Substitutions in a minibinder against Campylobacter cytochrome c553

The target is cytochrome c553 (soluble cytochrome f) from Campylobacter.

Target sequence: MKIYHIATAVLALNFSLLAADGAAIYKKCAACHGEKADVKYANKVPALTSISKEDRIKALQGYKDGSNNNFGMGKVMQLHAKNLSDEDMATVSEYIDSLK

Starting minibinder sequence: SRKERIKRKLRRRLRIVIREVKRKIRERAGDDKEKKKEIVREGVGSAYQAAVDVLEEENAEDIIQELIDIADEAREELMKLAQ

Backbone model:
């Protein structure tokens, strides 16, 4: 019986770490996209909160592999996406969804 | 060395970006926090564009992470100006 309480606590801690990871990843992005992901950057890039979670992930993947040059920002965004794993992209996109 | 010259080139350009942001804040924003944020945001974009420019001009893919780190430092300095 006590083992289930320990396992429950571990799962709760892991969930909290995932949320903190999203905020930590986004901290660098906020410089351009705003603390609430609501800035239309350079009058070209839509607010990230106006883009679906799935489309944000696709956009980041495309920036990383060089296939995405949407809005003329592809090379700058490639620098930022270069070090993001697929898990990081999903995590930060979920965090951005929470800012709506 | 070549790597150190390239990093100095980027740092030189970033000093100019930061100086121009400080000037624009002084001349255009004063104490207007939203205007300061807009100016700083543009400056952060310019900092990373400078890293892209140097990377391409010098074919510096071999030190791309060092250039990113230098631009990240400039971003942190610029963000202090928006406070």
């Amino acid at each position: 019986m006590k083992i289930y309480h320990i396992a429950t606590a571990v799962l709760a801690l892991n969930f909290s770490l995932l949320a903190a990871d999203g905020a930590a990843i986004y901290k660098k992005c906020a410089a351009c996209h705003g603390e609430k992901a609501d800035v239309k950057y350079a009058n070209k890039v839509p607010a990230l909160t106006s883009i679906s979670k799935e489309d944000r992930i696709k956009a980041l993947q495309g920036y990383k592999d060089g296939s995405n040059n949407n809005f003329g920002m592809g090379k700058v965004m490639q620098l930022h996406a270069k070090n993001l794993s697929d898990e990081d992209m999903a995590t930060v996109s979920e965090y951005i969804d929470s800012l709506k | 060395s070549r790597k150190e010259r390239i990093k100095r080139k980027l740092r030189r350009r970033l000093r100019i970006v930061i100086r121009e942001v400080k000037r624009k804040i002084r001349e255009r924003a004063g104490d207007d926090k939203e205007k300061k944020k807009e100016i700083v945001r543009e400056g952060v974009g310019s900092a990373y564009q400078a890293a892209v420019d140097v990377l391409e001009e010098e074919n510096a893919e071999d030190i791309i992470q060092e250039l990113i780190d230098i631009a990240d430092e400039a971003r942190e300095e610029l963000m202090k100006l928006a406070q």

Every effect reported here rests on a model's assessment of a predicted interface, so structures and outcomes alike are computed, not measured.

(1) I64W, in helix 3 of the starting design, improves the modelled interface. Ile64 lies against target Leu79 and Lys82, whereas the tryptophan keeps only Lys82. Elsewhere, binder Glu61 gains a salt bridge to that lysine, while binder Val52 loses target Leu79 and binder Glu56 loses its bridge to target Lys75. Closer engagement of Lys82 may outweigh these losses. This mutant becomes the reference, the best design so far, on which further substitutions are made and judged.

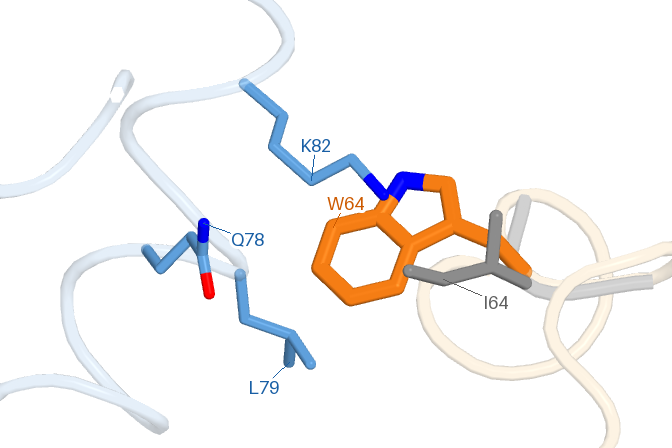
I64W beside target Gln78, Leu79 and Lys82, with the old side chain in gray, the new one in orange and target residues in blue. Only one of the repeated predictions is pictured each time, with dashes for its possible hydrogen bonds; a bond that most other predictions lack is treated as absent in the text.

(2) Q65V, in helix 3, leaves the design far less likely to bind, by the model. Gln65 forms a hydrogen bond with target Asn83, but the short, nonpolar valine side chain cannot, and it finds no lasting contact. Loss of this polar link is the probable cause, and glutamine is retained.

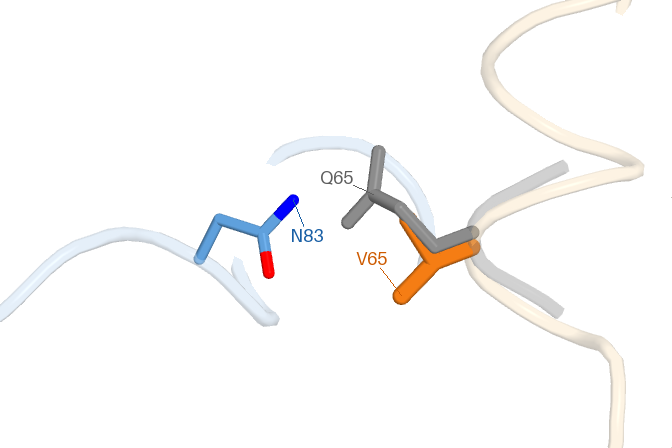
Q65V shown with target Asn83.

(3) With Q65D at the same position, the modelled interface deteriorates. Aspartate preserves a hydrogen bond to target Asn83, and binder Val52 and Glu56 regain target Leu79 and Lys75, respectively, so the contacts alone do not explain the decline. A shorter, charged group may be a poorer partner for the asparagine than a neutral amide that can both donate and accept. The reference stands.

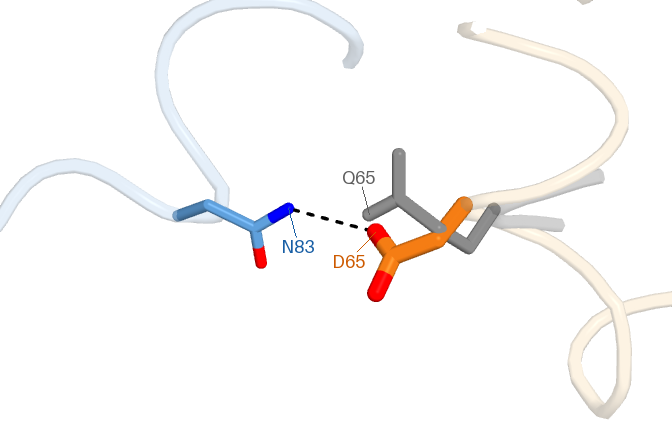
Q65D shown with target Asn83.

(4) E56D, in helix 2, makes little difference to the predicted likelihood of binding. Glu56 only grazes target Lys75 in the reference, while the shorter aspartate forms a salt bridge with it. The pair seems to add little, perhaps because water competes for both charges. The substitution is not carried forward.

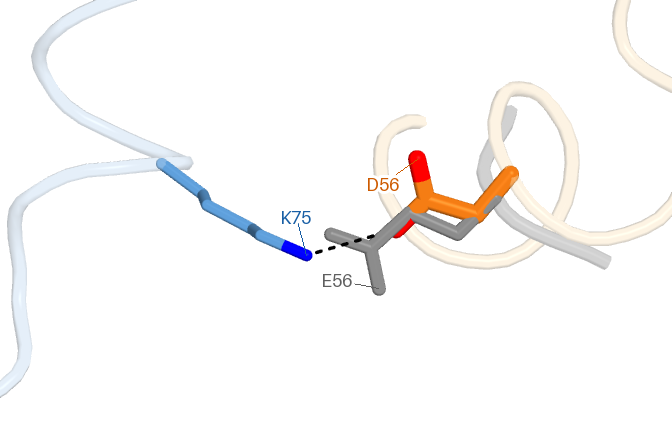
E56D next to target Lys75.

(5) The mutant K3A/E38Q/W64I/R75M is about as likely to bind as the reference, by the model. Binder positions 3 and 38 have no regular contact with the target before or after. Ile64 touches target Leu79 as well as Lys82, while Met75 keeps target Ala31 but lacks the arginine's contact with target Lys28. Binder Tyr48 and Val52 gain target Val76 and Leu79, respectively, and the bridge from binder Glu61 to Lys82 disappears. Opposing effects may cancel, but they cannot be separated here, and none of the four is kept.

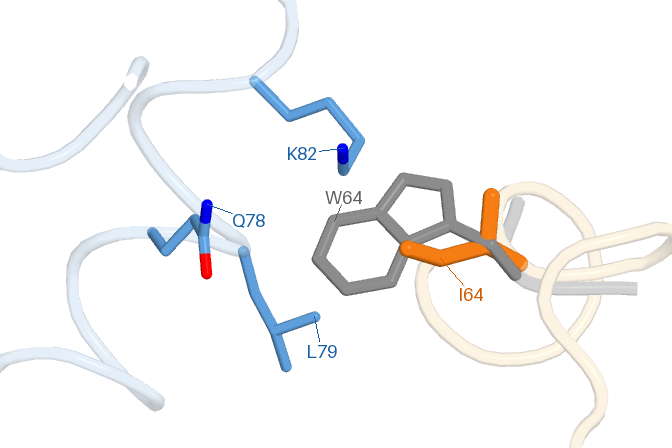
W64I with target Gln78, Leu79 and Lys82.

(6) V44F, in helix 2, causes the modelled interface to deteriorate. Both side chains rest against target Ala31 and Cys32. With phenylalanine, binder Arg41 gains a backbone hydrogen bond to target Tyr41, binder Tyr48 meets target Val76, and binder Glu56 pairs with target Lys75, but binder Met79 loses Ala31. The ring may be too bulky for this spot, shifting how the helices sit. Valine stays.

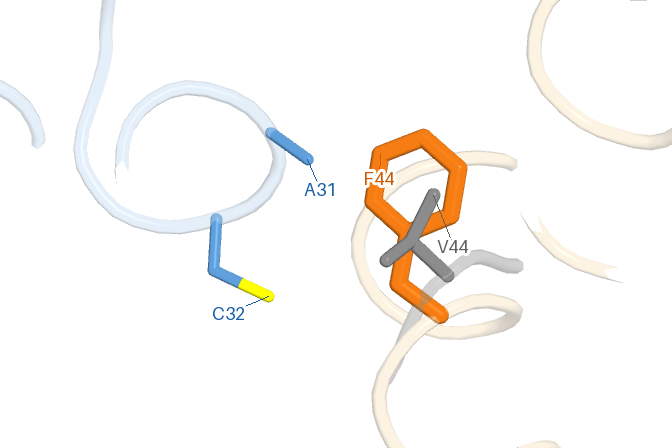
V44F against target Ala31 and Cys32.

(7) L55F, also in helix 2, makes binding less likely in the model. Leu55 makes only glancing contact with target Leu79, and the larger phenylalanine has no steady partner on the target. The salt bridge between binder Glu61 and target Lys82 is lost too, which suggests an indirect effect through the binder's own packing. The mutant is set aside.

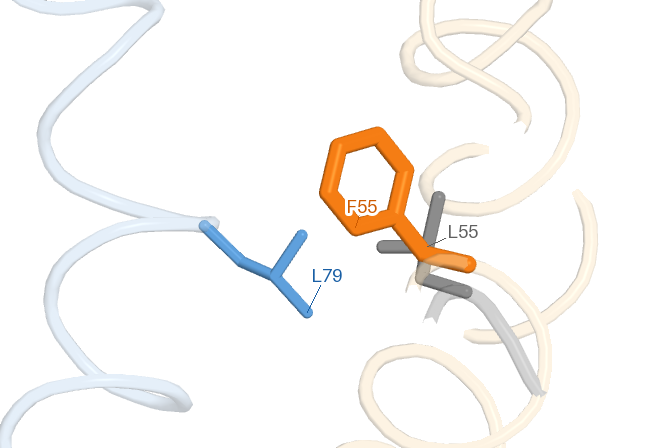
L55F shown with target Leu79.

(8) The modelled interface deteriorates with R41S, in helix 2. The long arginine side chain lies across target Cys32, Val39 and Tyr41, whereas serine offers a hydrogen bond to the backbone of target Ala31. That bond apparently cannot replace the surface the arginine covers, so reach may matter here more than polarity alone. Arg41 is retained.

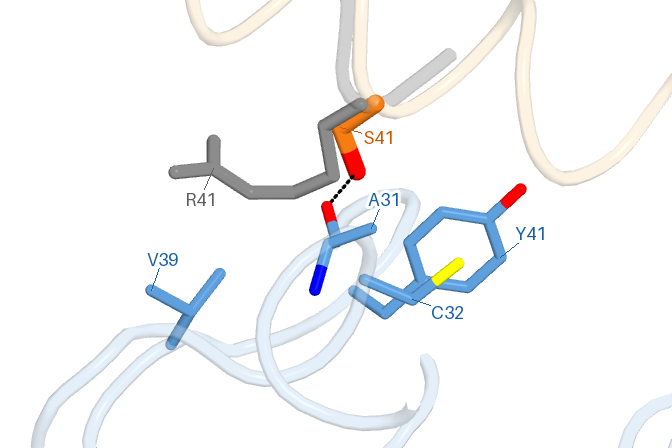
R41S among target Ala31, Cys32, Val39 and Tyr41.

(9) W64E leaves the modelled interface essentially unchanged. Glutamate lies against target Lys82, as tryptophan does, and forms its own salt bridge to it, while the bridge from binder Glu61 is lost. Binder Tyr48 and Val52 also pick up target Val76 and Leu79, respectively. One acidic partner for the lysine may stand in for another, making the aromatic ring dispensable. The reference keeps Trp64.

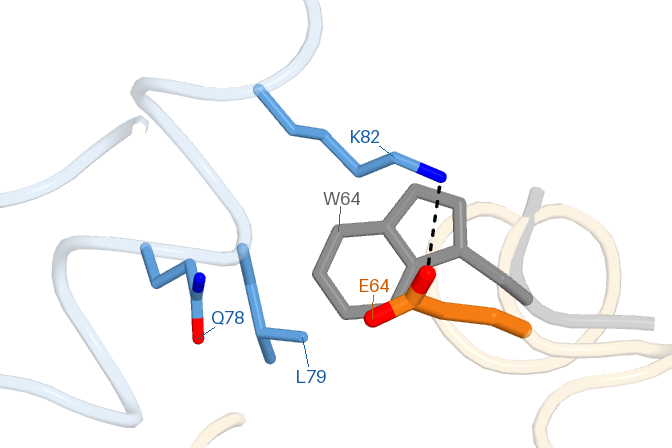
W64E with target Gln78, Leu79 and Lys82.

(10) E42L, in helix 2, gives a design that is more likely to bind, by the model. Glu42 scarcely reaches target Tyr41, whereas leucine settles against both Tyr41 and Ala42 in a target loop. An aromatic ring and a methyl group plausibly suit a hydrophobic neighbor better than a carboxylate, which is costly to strip of water. This mutant, carrying I64W/E42L, becomes the reference.

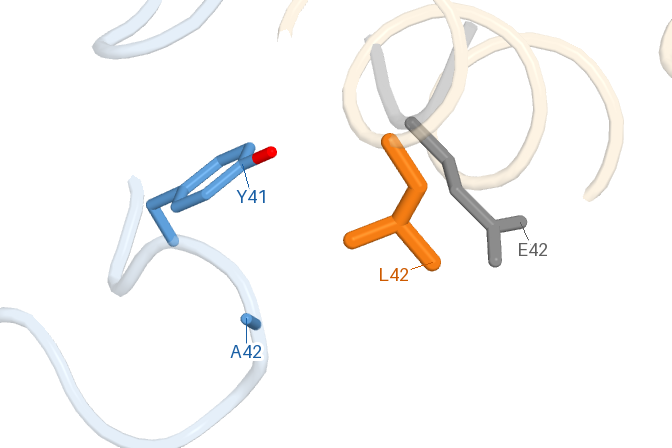
E42L beside target Tyr41 and Ala42.

(11) After R26K, in helix 1, the modelled interface is much as before. Neither arginine nor lysine makes sustained contact with the target, and the positive charge is conserved. Binder Glu56 comes to rest against target Lys75, with no evident benefit. The substitution is not adopted.

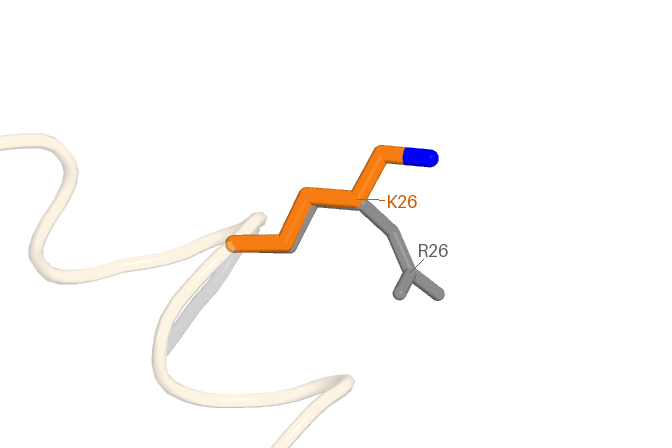
R26K, with no target residue near enough to be drawn.

(12) K36R/D62E/I68A/M79E improves the modelled interface. Binder position 36, in helix 2, and position 62, in a loop, keep their charges and remain without steady target contacts. In helix 3, shortening Ile68 to alanine nearly removes its contact with target Leu79, and Glu79 touches target Ala31 as the methionine does. These contacts do not account for the gain, and no single substitution can be credited. All four pass into the new reference.

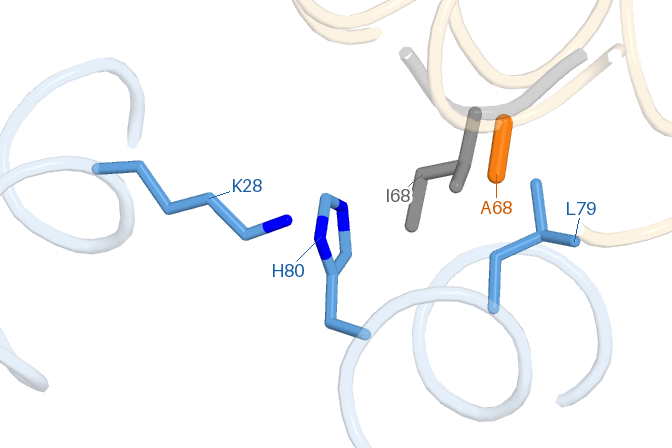
I68A with target Lys28, Leu79 and His80.

(13) L42P/V44M/Y48M/E61K is far less likely to bind, by the model. In the reference, Leu42 covers target Tyr41 and Ala42, Val44 meets target Ala31 and Cys32, Tyr48 spans target Val76, Leu79 and His80, and Glu61 pairs with target Lys82. The mutant cannot be placed reliably on the target, so its contacts are unknown. Proline may distort helix 2 and the new lysine may repel Lys82, but neither effect is isolated. The reference is unchanged.

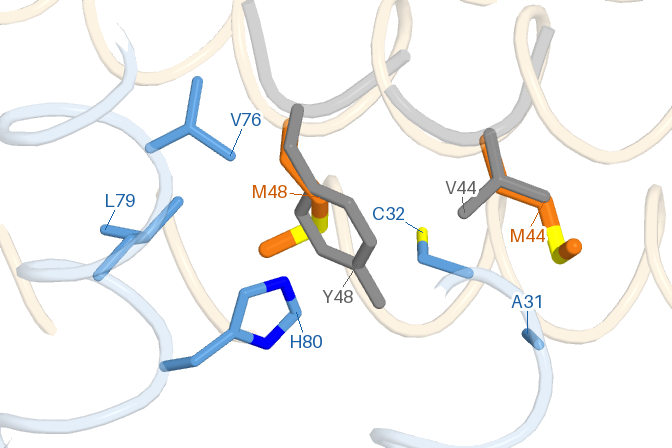
Y48M and V44M with target Ala31, Cys32, Val76, Leu79 and His80.

(14) With R75N, in helix 3, the modelled interface deteriorates. Arg75 lies along target Lys28 and Ala31, and asparagine holds on to neither. Length is a plausible explanation, since the longer methionine of mutant 5 still reaches Ala31. Arginine is kept.

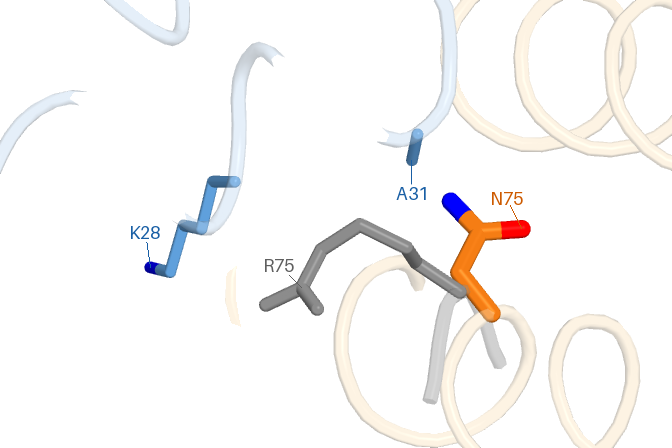
R75N next to target Lys28 and Ala31.

(15) R41H/Y48F/V52T/A68L sharply lowers the predicted likelihood of binding. In the reference, Arg41 covers target Cys32, Val39 and Tyr41; Tyr48 and Val52 together cover target Lys75, Val76, Leu79 and His80; and Ala68 just brushes Leu79. The model finds no dependable arrangement for the mutant complex. Shorter reach at binder position 41, a missing hydroxyl at 48, added polarity at 52 or added bulk at 68 could each contribute. The set is discarded.

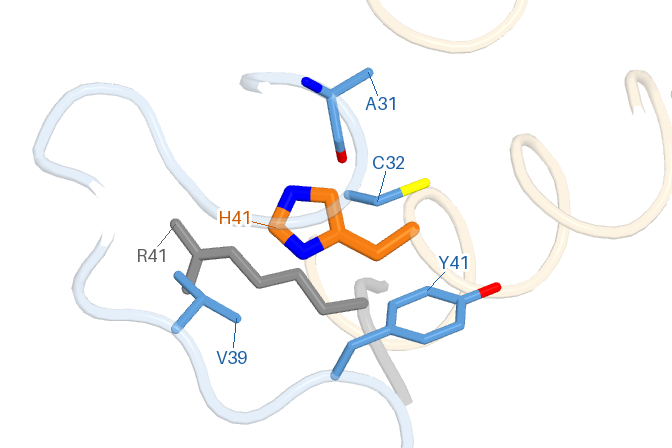
R41H among target Ala31, Cys32, Val39 and Tyr41.

(16) For R41K/Q65L/R75Y/E79R, the modelled interface deteriorates greatly. The substitutions alter the binder residues facing target Cys32, Val39 and Tyr41 (position 41), Asn83 (65), Lys28 and Ala31 (75), and Ala31 (79). The mutant's placement is too uncertain for new contacts to be assigned. Leucine, like the valine of mutant 2, cannot offer Asn83 a side-chain hydrogen bond, although the other substitutions may share responsibility. None is retained.

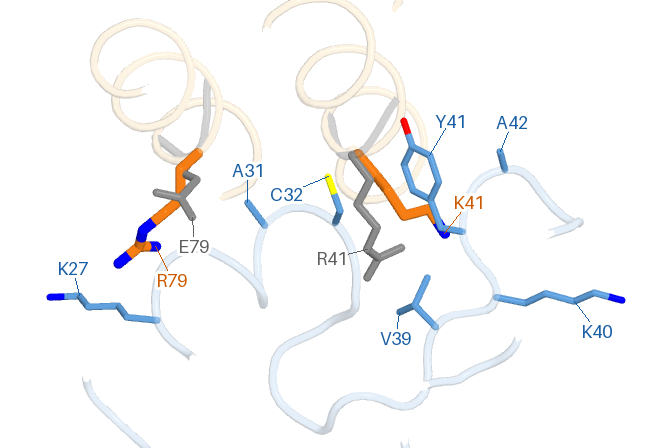
R41K and E79R, with the mutant laid onto the reference's pose, beside target Lys27, Ala31, Cys32 and Val39 to Ala42.

(17) E79W, in helix 3, makes the design less likely to bind, by the model. Tryptophan touches target Ala31 just as glutamate does, so the contacts leave the decline unexplained. A rigid, bulky ring may fit less readily here than the flexible glutamate or the original methionine. Glu79 stays.

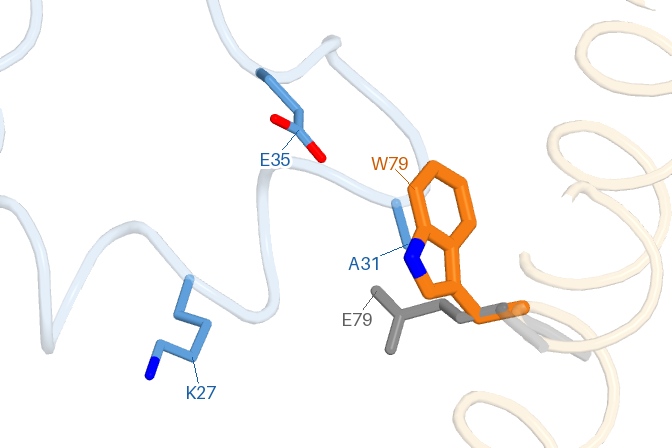
E79W with target Lys27, Ala31 and Glu35.

The best design overall is mutant 12, which carries K36R/E42L/D62E/I64W/I68A/M79E relative to the start. By the model, it is far more likely to bind than the starting design, and its interface is predicted with confidence.

Final sequence: SRKERIKRKLRRRLRIVIREVKRKIRERAGDDKEKRKEIVRLGVGSAYQAAVDVLEEENAEEIWQELADIADEAREELEKLAQ

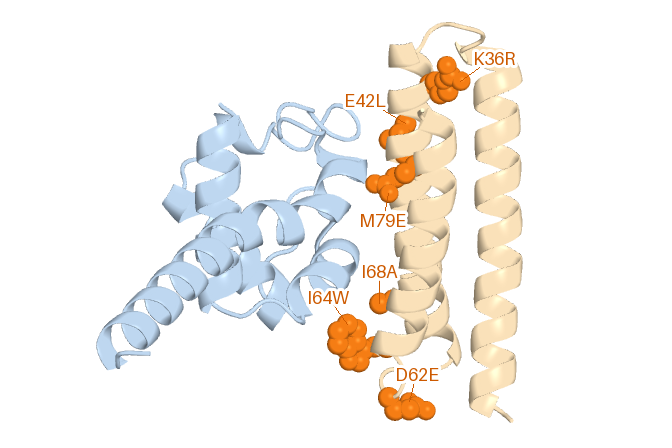
The whole final complex, with the target in pale blue, the binder in pale orange and side chains that differ from the start as orange spheres.

The predictions favor an interface carried by binder helices 2 and 3. On helix 2, they favor a long arginine at 41 across target Cys32, Val39 and Tyr41, a hydrophobic leucine at 42 against target Tyr41 and Ala42, and a compact valine at 44 against target Ala31 and Cys32. Binder Tyr48, Gln49 and Val52 cover the target helix around Val76, although none is tested alone.

On helix 3, the model prefers glutamine at 65 as a neutral hydrogen-bond partner for target Asn83, and a long side chain such as arginine at 75 near target Lys28 and Ala31. Binder Asp72, never varied, pairs with Lys28. Target Lys82 appears well served by packing together with an acidic partner, supplied by binder Trp64 with loop residue Glu61, or by Glu64 alone. The predictions disfavor valine or aspartate at binder position 65, short side chains at 41 and 75, large aromatic rings at 44, 55 and 79, and the combinations tried that replace four target-facing residues at once.